Researcher: The target is a beta-phosphoglucomutase family hydrolase from Actinomycetes, and the site is a patch of helices and adjoining loops.

Target: MTDTGPLHDAAIFDLDGVLVDTARLHWRAWSEVAGEYGFAPGDDVAEAVKGVGRTAAVAIVFRSGGVALGEAEAHVAADRKNTLYQRYLADLGSADLLPGAVETLETLRAWGLPIGLASASRSAREVLARTGIEDYFDAIVDGTVISQAKPDPAVFLEAAVRLGVLPWQAVVFEDASAGVEGARRAGCHVVGIGDPGVLAAADTVVASLESAPLTELFRKHVP

Starting minibinder: MSKEERKRRRDLIEFAVRVIQFINSEALDGDDGQEEKKLEIEYPPEQFEIFERFKEILEEVRENFDTGDRFEFEKIESDDDKRVIIRRYR

A model of the two together, with the target as the first chain:
């Protein structure tokens, strides 16, 4: 329970909100849909829709604008949002990488650590390719491979298998409480990216990958 | 690493994953919710030593799973039957 756990021999990354700012694209899509209905949602709404299901997100966005939608039109708005989001993915590039993403991946690669991706997204390979970071990953586990949603540990367990490590030899980087819980259930060491109050179940929480304690986490591999 | 060492490591990792999935199953709430569940794994006899060593490793890291449950390994070896049963107790 104190300071010495198993040595860490691999890194596993969530995609959205850790490596790539796809939350911004979701929000851009919602902002555009809201504009088509005559209102502009505030930044508090942007945070509230992170990680929620499609129906809940429509309700949050449209309630914030004082616009009542029937069930059928809520479905239309959600479909419109998804169409816009898919178009925005086409414009994704290296400018959409989050702070510290490339630097972290380069550091770990230079230390010889295997690197995996554990994402719920079915478009993860496209996102990695468009942002220029696909070649860092020795294993990519996404929604086309594992259907169980976080906090189910399946996506992290599969990544560990593909990387050739025991789960507790992997460090997971996550920005959402469900992902932190899934990684803990997998037996992985967990670094949360974001708010320490939201991500309290993580072993360490940092504001961004720029602040991740890589030397401490992977000390056996440091030259 | 030899082909034999890579296979043993993969087998150990896959065994660990199956145990972790068993630990995380909802069966305590969806079964009788009480006493005992089991996971039954068949594996080649030449891999028994690897899996028995793994039970020691699993006990070392058991606290990471925050269940409080106890696990016992039962080895069944007969002419037609070679498997390990992992029993979970509350």
């Amino acid at each position: 329970m104190t300071d010495t756990g198993p040595l860490h021999d691999a890194a596993i990354f969530d995609l959205d909100g850790v490596l790539v700012d796809t939350a911004r694209l979701h929000w851009r899509a919602w902002s555009e849909v809201a504009g088509e209905y005559g209102f502009a949602p505030g930044d508090d709404v942007a945070e509230a829709v992170k990680g929620v299901g499609r129906t809940a997100a429509v309700a949050i966005v449209f309630r914030s604008g004082g616009v009542a939608l029937g069930e059928a039109e809520a479905h239309v708005a959600a479909d419109r949002k998804n169409t816009l989001y898919q178009r925005y993915l086409a414009d994704l590039g290296s400018a959409d990488l989050l702070p510290g993403a490339v630097e972290t991946l380069e550091t770990l690669r230079a230390w010889g650590l295997p690197i995996g991706l554990a994402s719920a997204s079915r478009s993860a390979r496209e996102v990695l390719a468009r942002t220029g970071i696909e070649d860092y990953f020795d294993a990519i586990v996404d929604g086309t491979v594992i259907s169980q949603a976080k906090p189910d540990p399946a996506v992290f367990l599969e990544a560990a298998v593909r990387l050739g490590v025991l789960p507790w030899q992997a460090v997971v980087f996550e920005d959402a409480s469900a992902g932190v819980e899934g990684a803990r259930r997998a037996g992985c060491h967990v670094v949360g990216i974001g708010d320490p109050g939201v991500l309290a179940a993580a072993d360490t929480v940092v504001a961004s990958l720029e602040s991740a304690p890589l030397t401490e986490l992977f000390r056996k591999h440091v030259p | 690493m030899s082909k034999e060492e890579r296979k043993r490591r993969r087998d150990l990792i896959e065994f660990a994953v199956r145990v972790i999935q068993f630990i995380n199953s909802e069966a305590l709430d969806g079964d009788d919710g009480q006493e005992e569940k089991k996971l039954e794994i068949e594996y080649p006899p030449e891999q028994f030593e690897i899996f028995e060593r793994f039970k020691e490793i699993l006990e070392e890291v058991r606290e990471n799973f925050d269940t409080g449950d106890r696990f016992e390994f039962e080895k069944i070896e007969s002419d037609d039957d070679k498997r390990v049963i992992i029993r979970r107790y509350r």

Modeller: The binder's first helix lies against target L157, V161 and L166, while its second reaches target W168. All structures and binding changes here come from computation, with nothing measured.

Researcher: What do the binder swaps L12→M, I20→F and N64→Q do?

Modeller: I20 rests on target L157, P167 and A186; L12 grazes target L166, and N64 grazes W168 and G187. The variant is predicted to be severely damaging, with no reliable placement. Phenylalanine may be too bulky there, though it isn't tested alone.

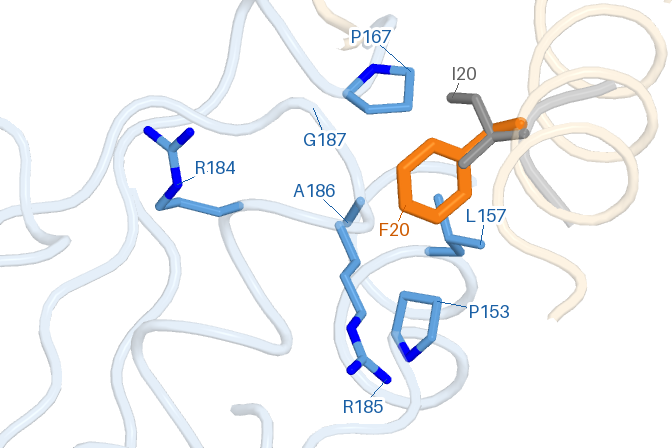
I20→F overlaid on the earlier pose near target L157, P167 and A186, with the old side chain gray, the new orange and the target blue. Throughout, dashed lines are the polar contacts of just the one model drawn; some don't hold up in repeat predictions, and the text doesn't count them.

Researcher: And R9→K with E60→R?

Modeller: R9 hydrogen-bonds to target G164's backbone; E60 has no lasting contact. This pair is superior by the score and becomes the working design. The binder shifts: K9 meets target L166 and hydrogen-bonds to Q169, while R60 bonds to target C188's backbone and lies against R184 despite their like charges. Binder I50 and R53 replace V61 on target W168, so the gain may reflect the whole rearrangement.

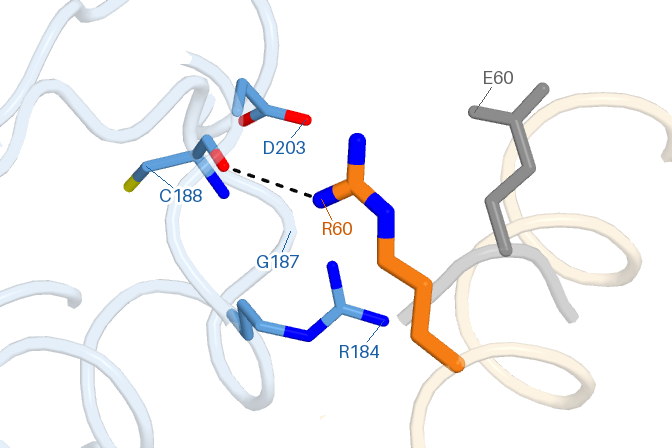
E60→R near target R184 and C188, with the old binder overlaid on the new pose.

Researcher: What about I13→F and E63→Y?

Modeller: I13 nestles against target V161, G164, V165 and L166; E63 forms a salt bridge with target R184. The result is far inferior by the score, without a dependable pose. Crowding, the lost charge or both could be responsible.

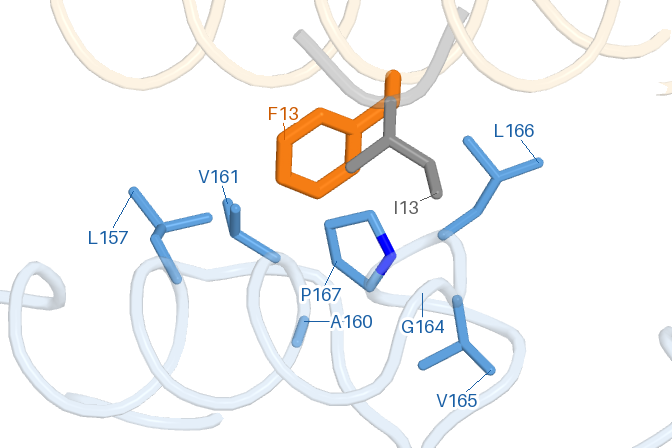
I13→F beside target V161, G164, V165 and L166.

Researcher: I13→M with R60→F?

Modeller: I13 occupies that same niche, and R60 contacts target R184 and C188. These swaps are predicted to be very damaging, and no convincing complex emerges. Methionine may be too long, and phenylalanine's side chain cannot replace arginine's hydrogen bond.

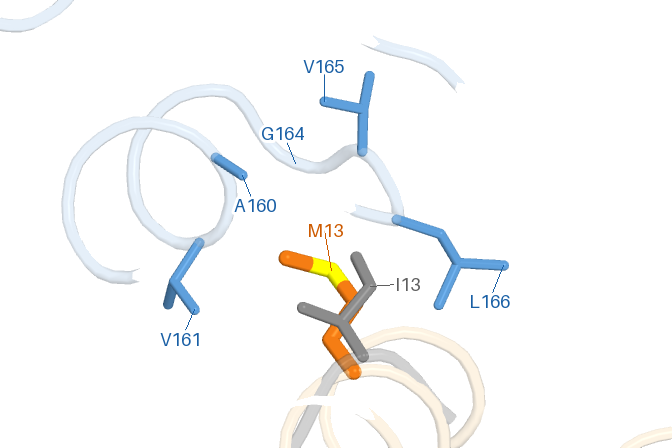
I13→M beside target V161, V165 and L166.

Researcher: How do N24→E and I57→F fare?

Modeller: N24 touches target P153 and hydrogen-bonds to R185's backbone; I57 sits on target W168 and G187. By the score this is far inferior, and its placement is uncertain. Glutamate may forfeit a hydrogen bond donor, or the ring may not fit.

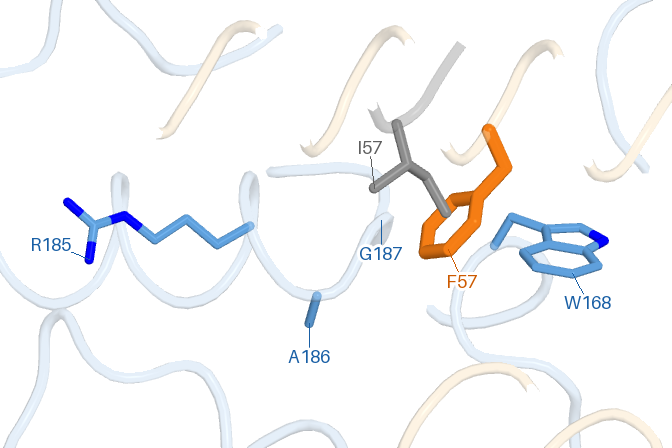
I57→F overlaid on the earlier pose near target W168 and G187.

Researcher: And A16→D with F54→Y?

Modeller: Both original residues lean on target W168. The pair is predicted to be strongly damaging. D16 only brushes target L166 and W168, and Y54 loses steady contact. Added charge and polarity probably suit this hydrophobic patch poorly.

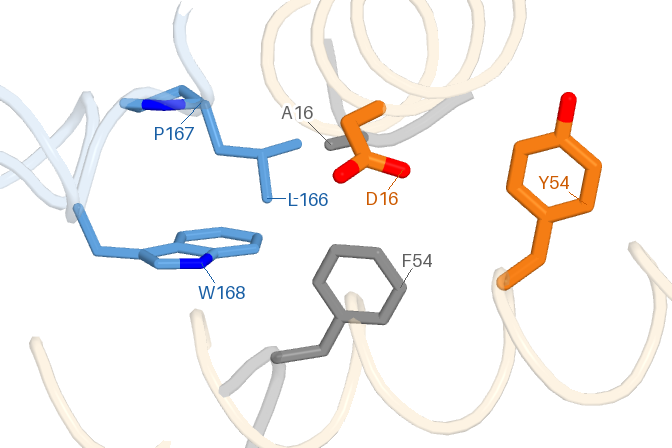
A16→D and F54→Y near target L166, P167 and W168.

Researcher: What of I13→T and I57→L?

Modeller: I13 lies by target V161 and the following loop; I57 spans target W168 and G187. The variant is much inferior by the score. T13 gains a hydrogen bond to target V165's backbone but loses G164 and L166, and L57 keeps only W168. The bond seemingly cannot repay the lost packing.

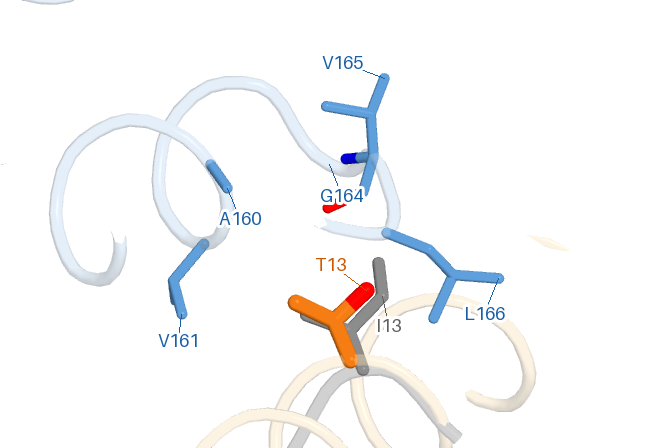
I13→T beside target V161, V165 and L166.

Researcher: K3→P and L12→Q?

Modeller: K3 has no stable partner, and L12 now rests on target L166. The combination is predicted to be advantageous, so both enter the working design. P3 makes no steady contact and Q12 merely grazes L166, leaving the gain unexplained.

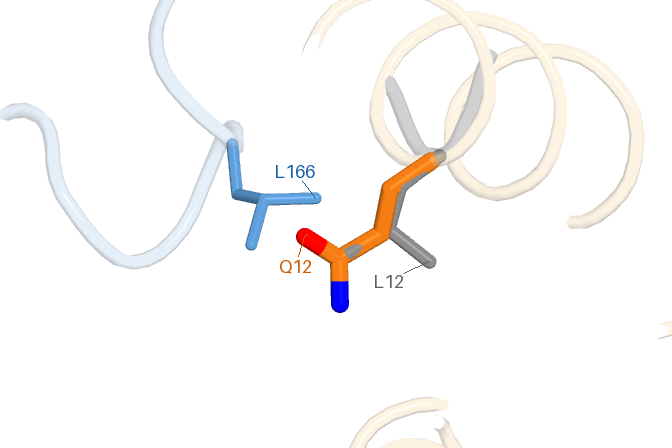
L12→Q beside target L166.

Researcher: What happens with L28→D and N64→K?

Modeller: L28, in a loop, has no regular target contact; N64 skims target E181. This is inferior by the score. K64 reaches target G187, but binder I50, R60 and V61 lose packing against W168, R184 and R185 respectively, suggesting a disturbed second helix.

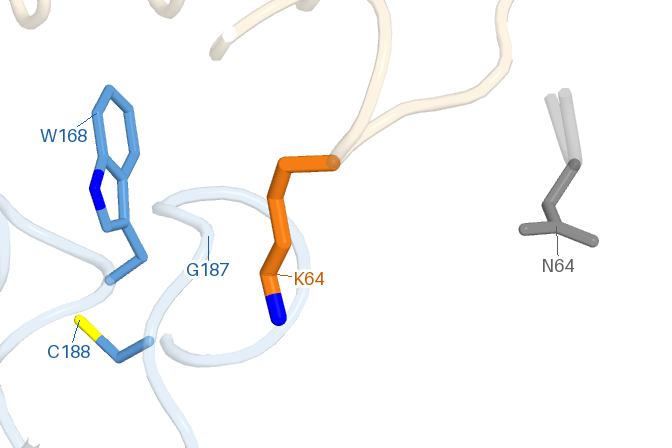
N64→K near target W168 and G187, with the old binder overlaid on the new pose.

Researcher: And N24→S, E63→D and I76→F?

Modeller: N24 bonds to target R185's backbone, E63 pairs with target R184, and I76, on a strand, has no steady contact. Together the swaps are predicted to be damaging. S24 keeps target P153, but the hydrogen bond and salt bridge disappear, plausibly because the shorter side chains lack reach. F76 stays uninvolved.

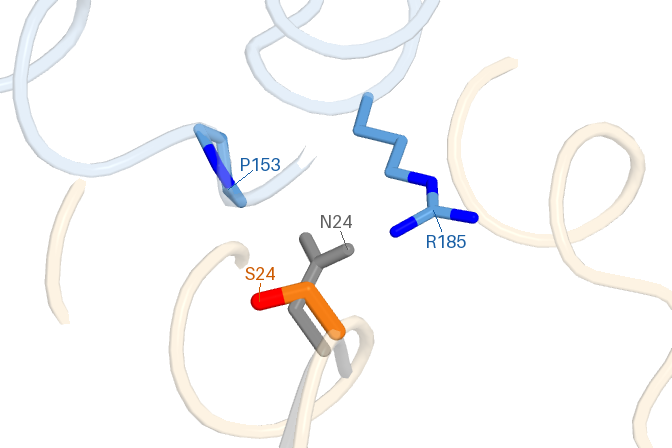
N24→S beside target P153 and R185.

Researcher: V17→A with I57→V?

Modeller: V17 covers target L157, and I57 covers W168 and G187. Here the variant is far inferior by the score. A17 scarcely reaches L157, V57 loses G187, and binder K9 loses its bond to target Q169. Trimming both probably loosens the fit.

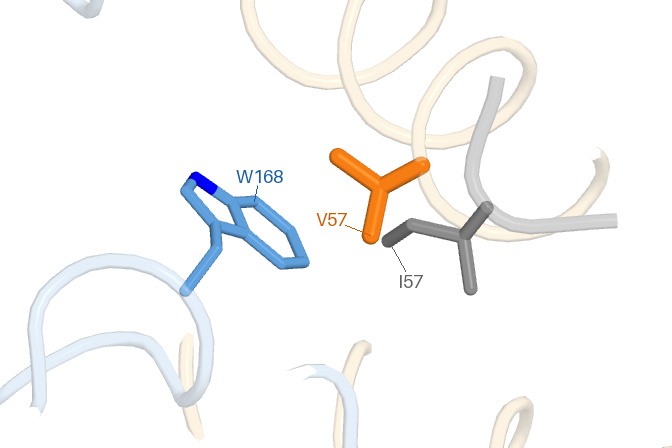
I57→V near target W168, with the old binder overlaid on the new pose.

Researcher: How about I13→V, I20→L and F65→H?

Modeller: I13 sits in its niche by target V161, I20 on target L157, P167 and A186, and F65 on target R185. The trio is superior by the score and joins the working design. V13 retains V161, V165 and L166, L20 retains L157 and P167, and H65 only brushes R185. Binder R60 gains a backbone hydrogen bond to target R184, perhaps reflecting better seating, though no single swap can be credited.

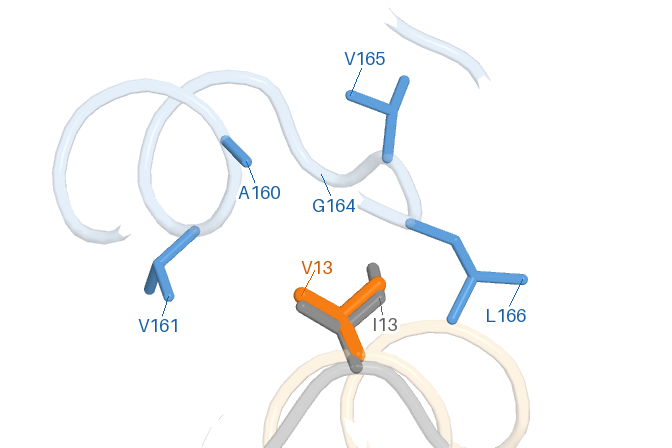
I13→V beside target V161, V165 and L166.

Researcher: R10→M and V17→A?

Modeller: R10 lacks a steady partner; V17 now touches target L157 and V161. The change is predicted to be damaging. M10 picks up target G164 and binder Q21 meets L157, but A17 hardly touches either former partner. Both variants containing A17 lose ground, hinting that valine's bulk matters.

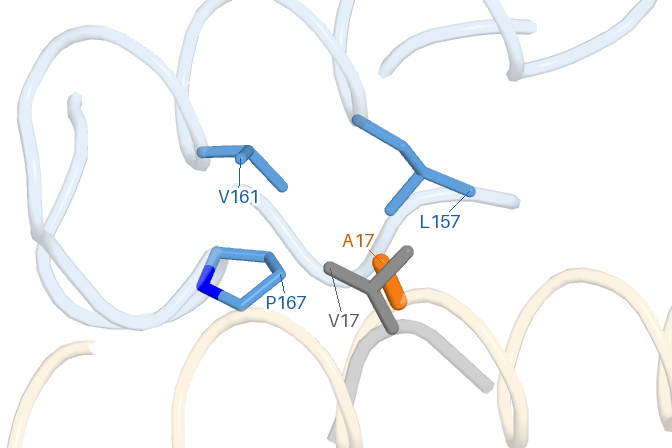
V17→A near target L157, V161 and P167.

Researcher: What if N24→S comes with N64→K?

Modeller: N24 contacts target P153 and R185, and N64 now hydrogen-bonds to target E181. By the score, this is greatly inferior. S24 preserves its contacts, including the hydrogen bond, whereas K64 only skims target E181 and R184. Losing the E181 bond may be the cost, despite a new salt bridge from binder E26 to target R185.

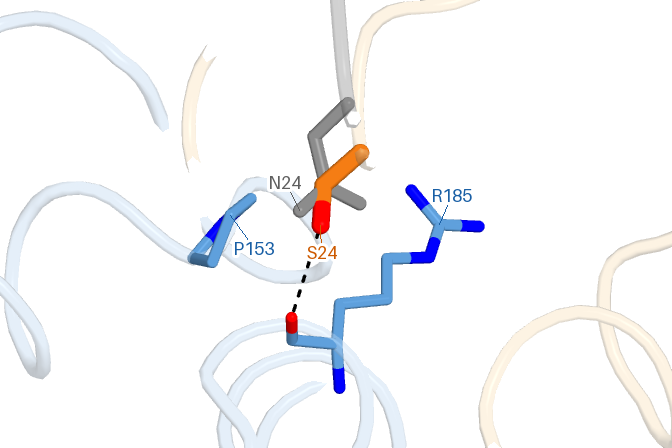
N24→S beside target P153 and R185.

Researcher: And L28→D, D79→P and R90→K?

Modeller: All are loop residues without lasting target contacts. The set is predicted to be damaging. The replacements make none either, yet binder N64 loses target E181 and R60 loses packing on R184, while H65 gains a hydrogen bond to R185. The effect is presumably indirect.

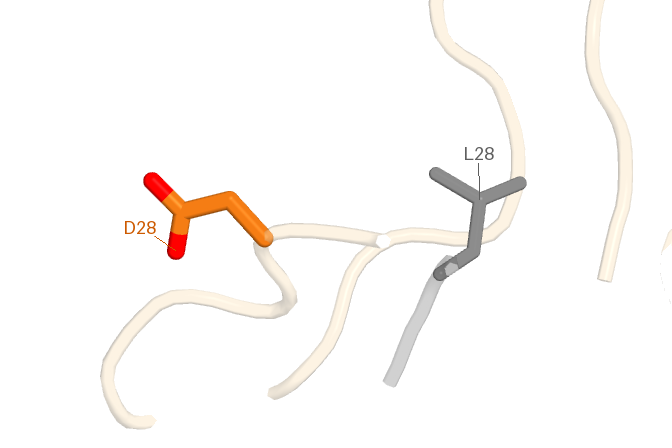
L28→D, with the old binder overlaid on the new pose and no target residue close enough to draw.

Researcher: Which design is best overall?

Modeller: The working design carrying K3→P, R9→K, L12→Q, I13→V, I20→L, E60→R and F65→H. It is far superior to the start by the score, with a confidently predicted interface.

Its sequence: MSPEERKRKRDQVEFAVRVLQFINSEALDGDDGQEEKKLEIEYPPEQFEIFERFKEILERVRENHDTGDRFEFEKIESDDDKRVIIRRYR

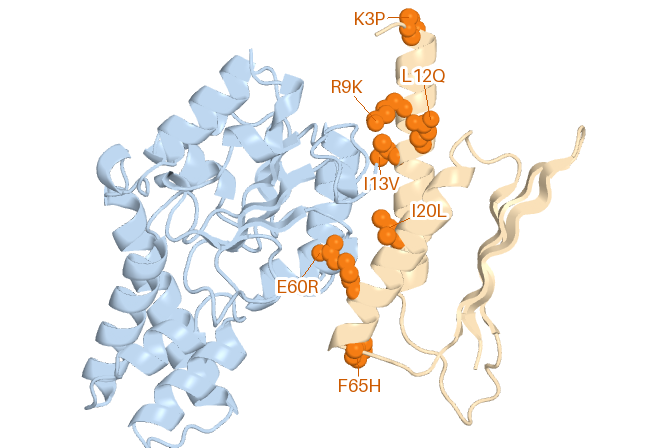
The final complex, with the target pale blue, the binder pale orange and side chains differing from the start as orange spheres.

Researcher: So what does this target want?

Modeller: The predictions favor aliphatic side chains at binder positions 13, 17 and 20, over target L157, V161, L166 and P167, with binder A16, I50, R53, F54 and I57 surrounding target W168. They also favor polar partners: binder K9 for target Q169, N24 for R185's backbone, R60 and E63 for R184, and N64 for E181.

Because swaps come in groups, individual blame is uncertain. Still, the predictions argue against aromatics at binder positions 13, 20 and 57, aspartate at 16, lysine at 64, and shorter side chains at 17, 24, 57 and 63.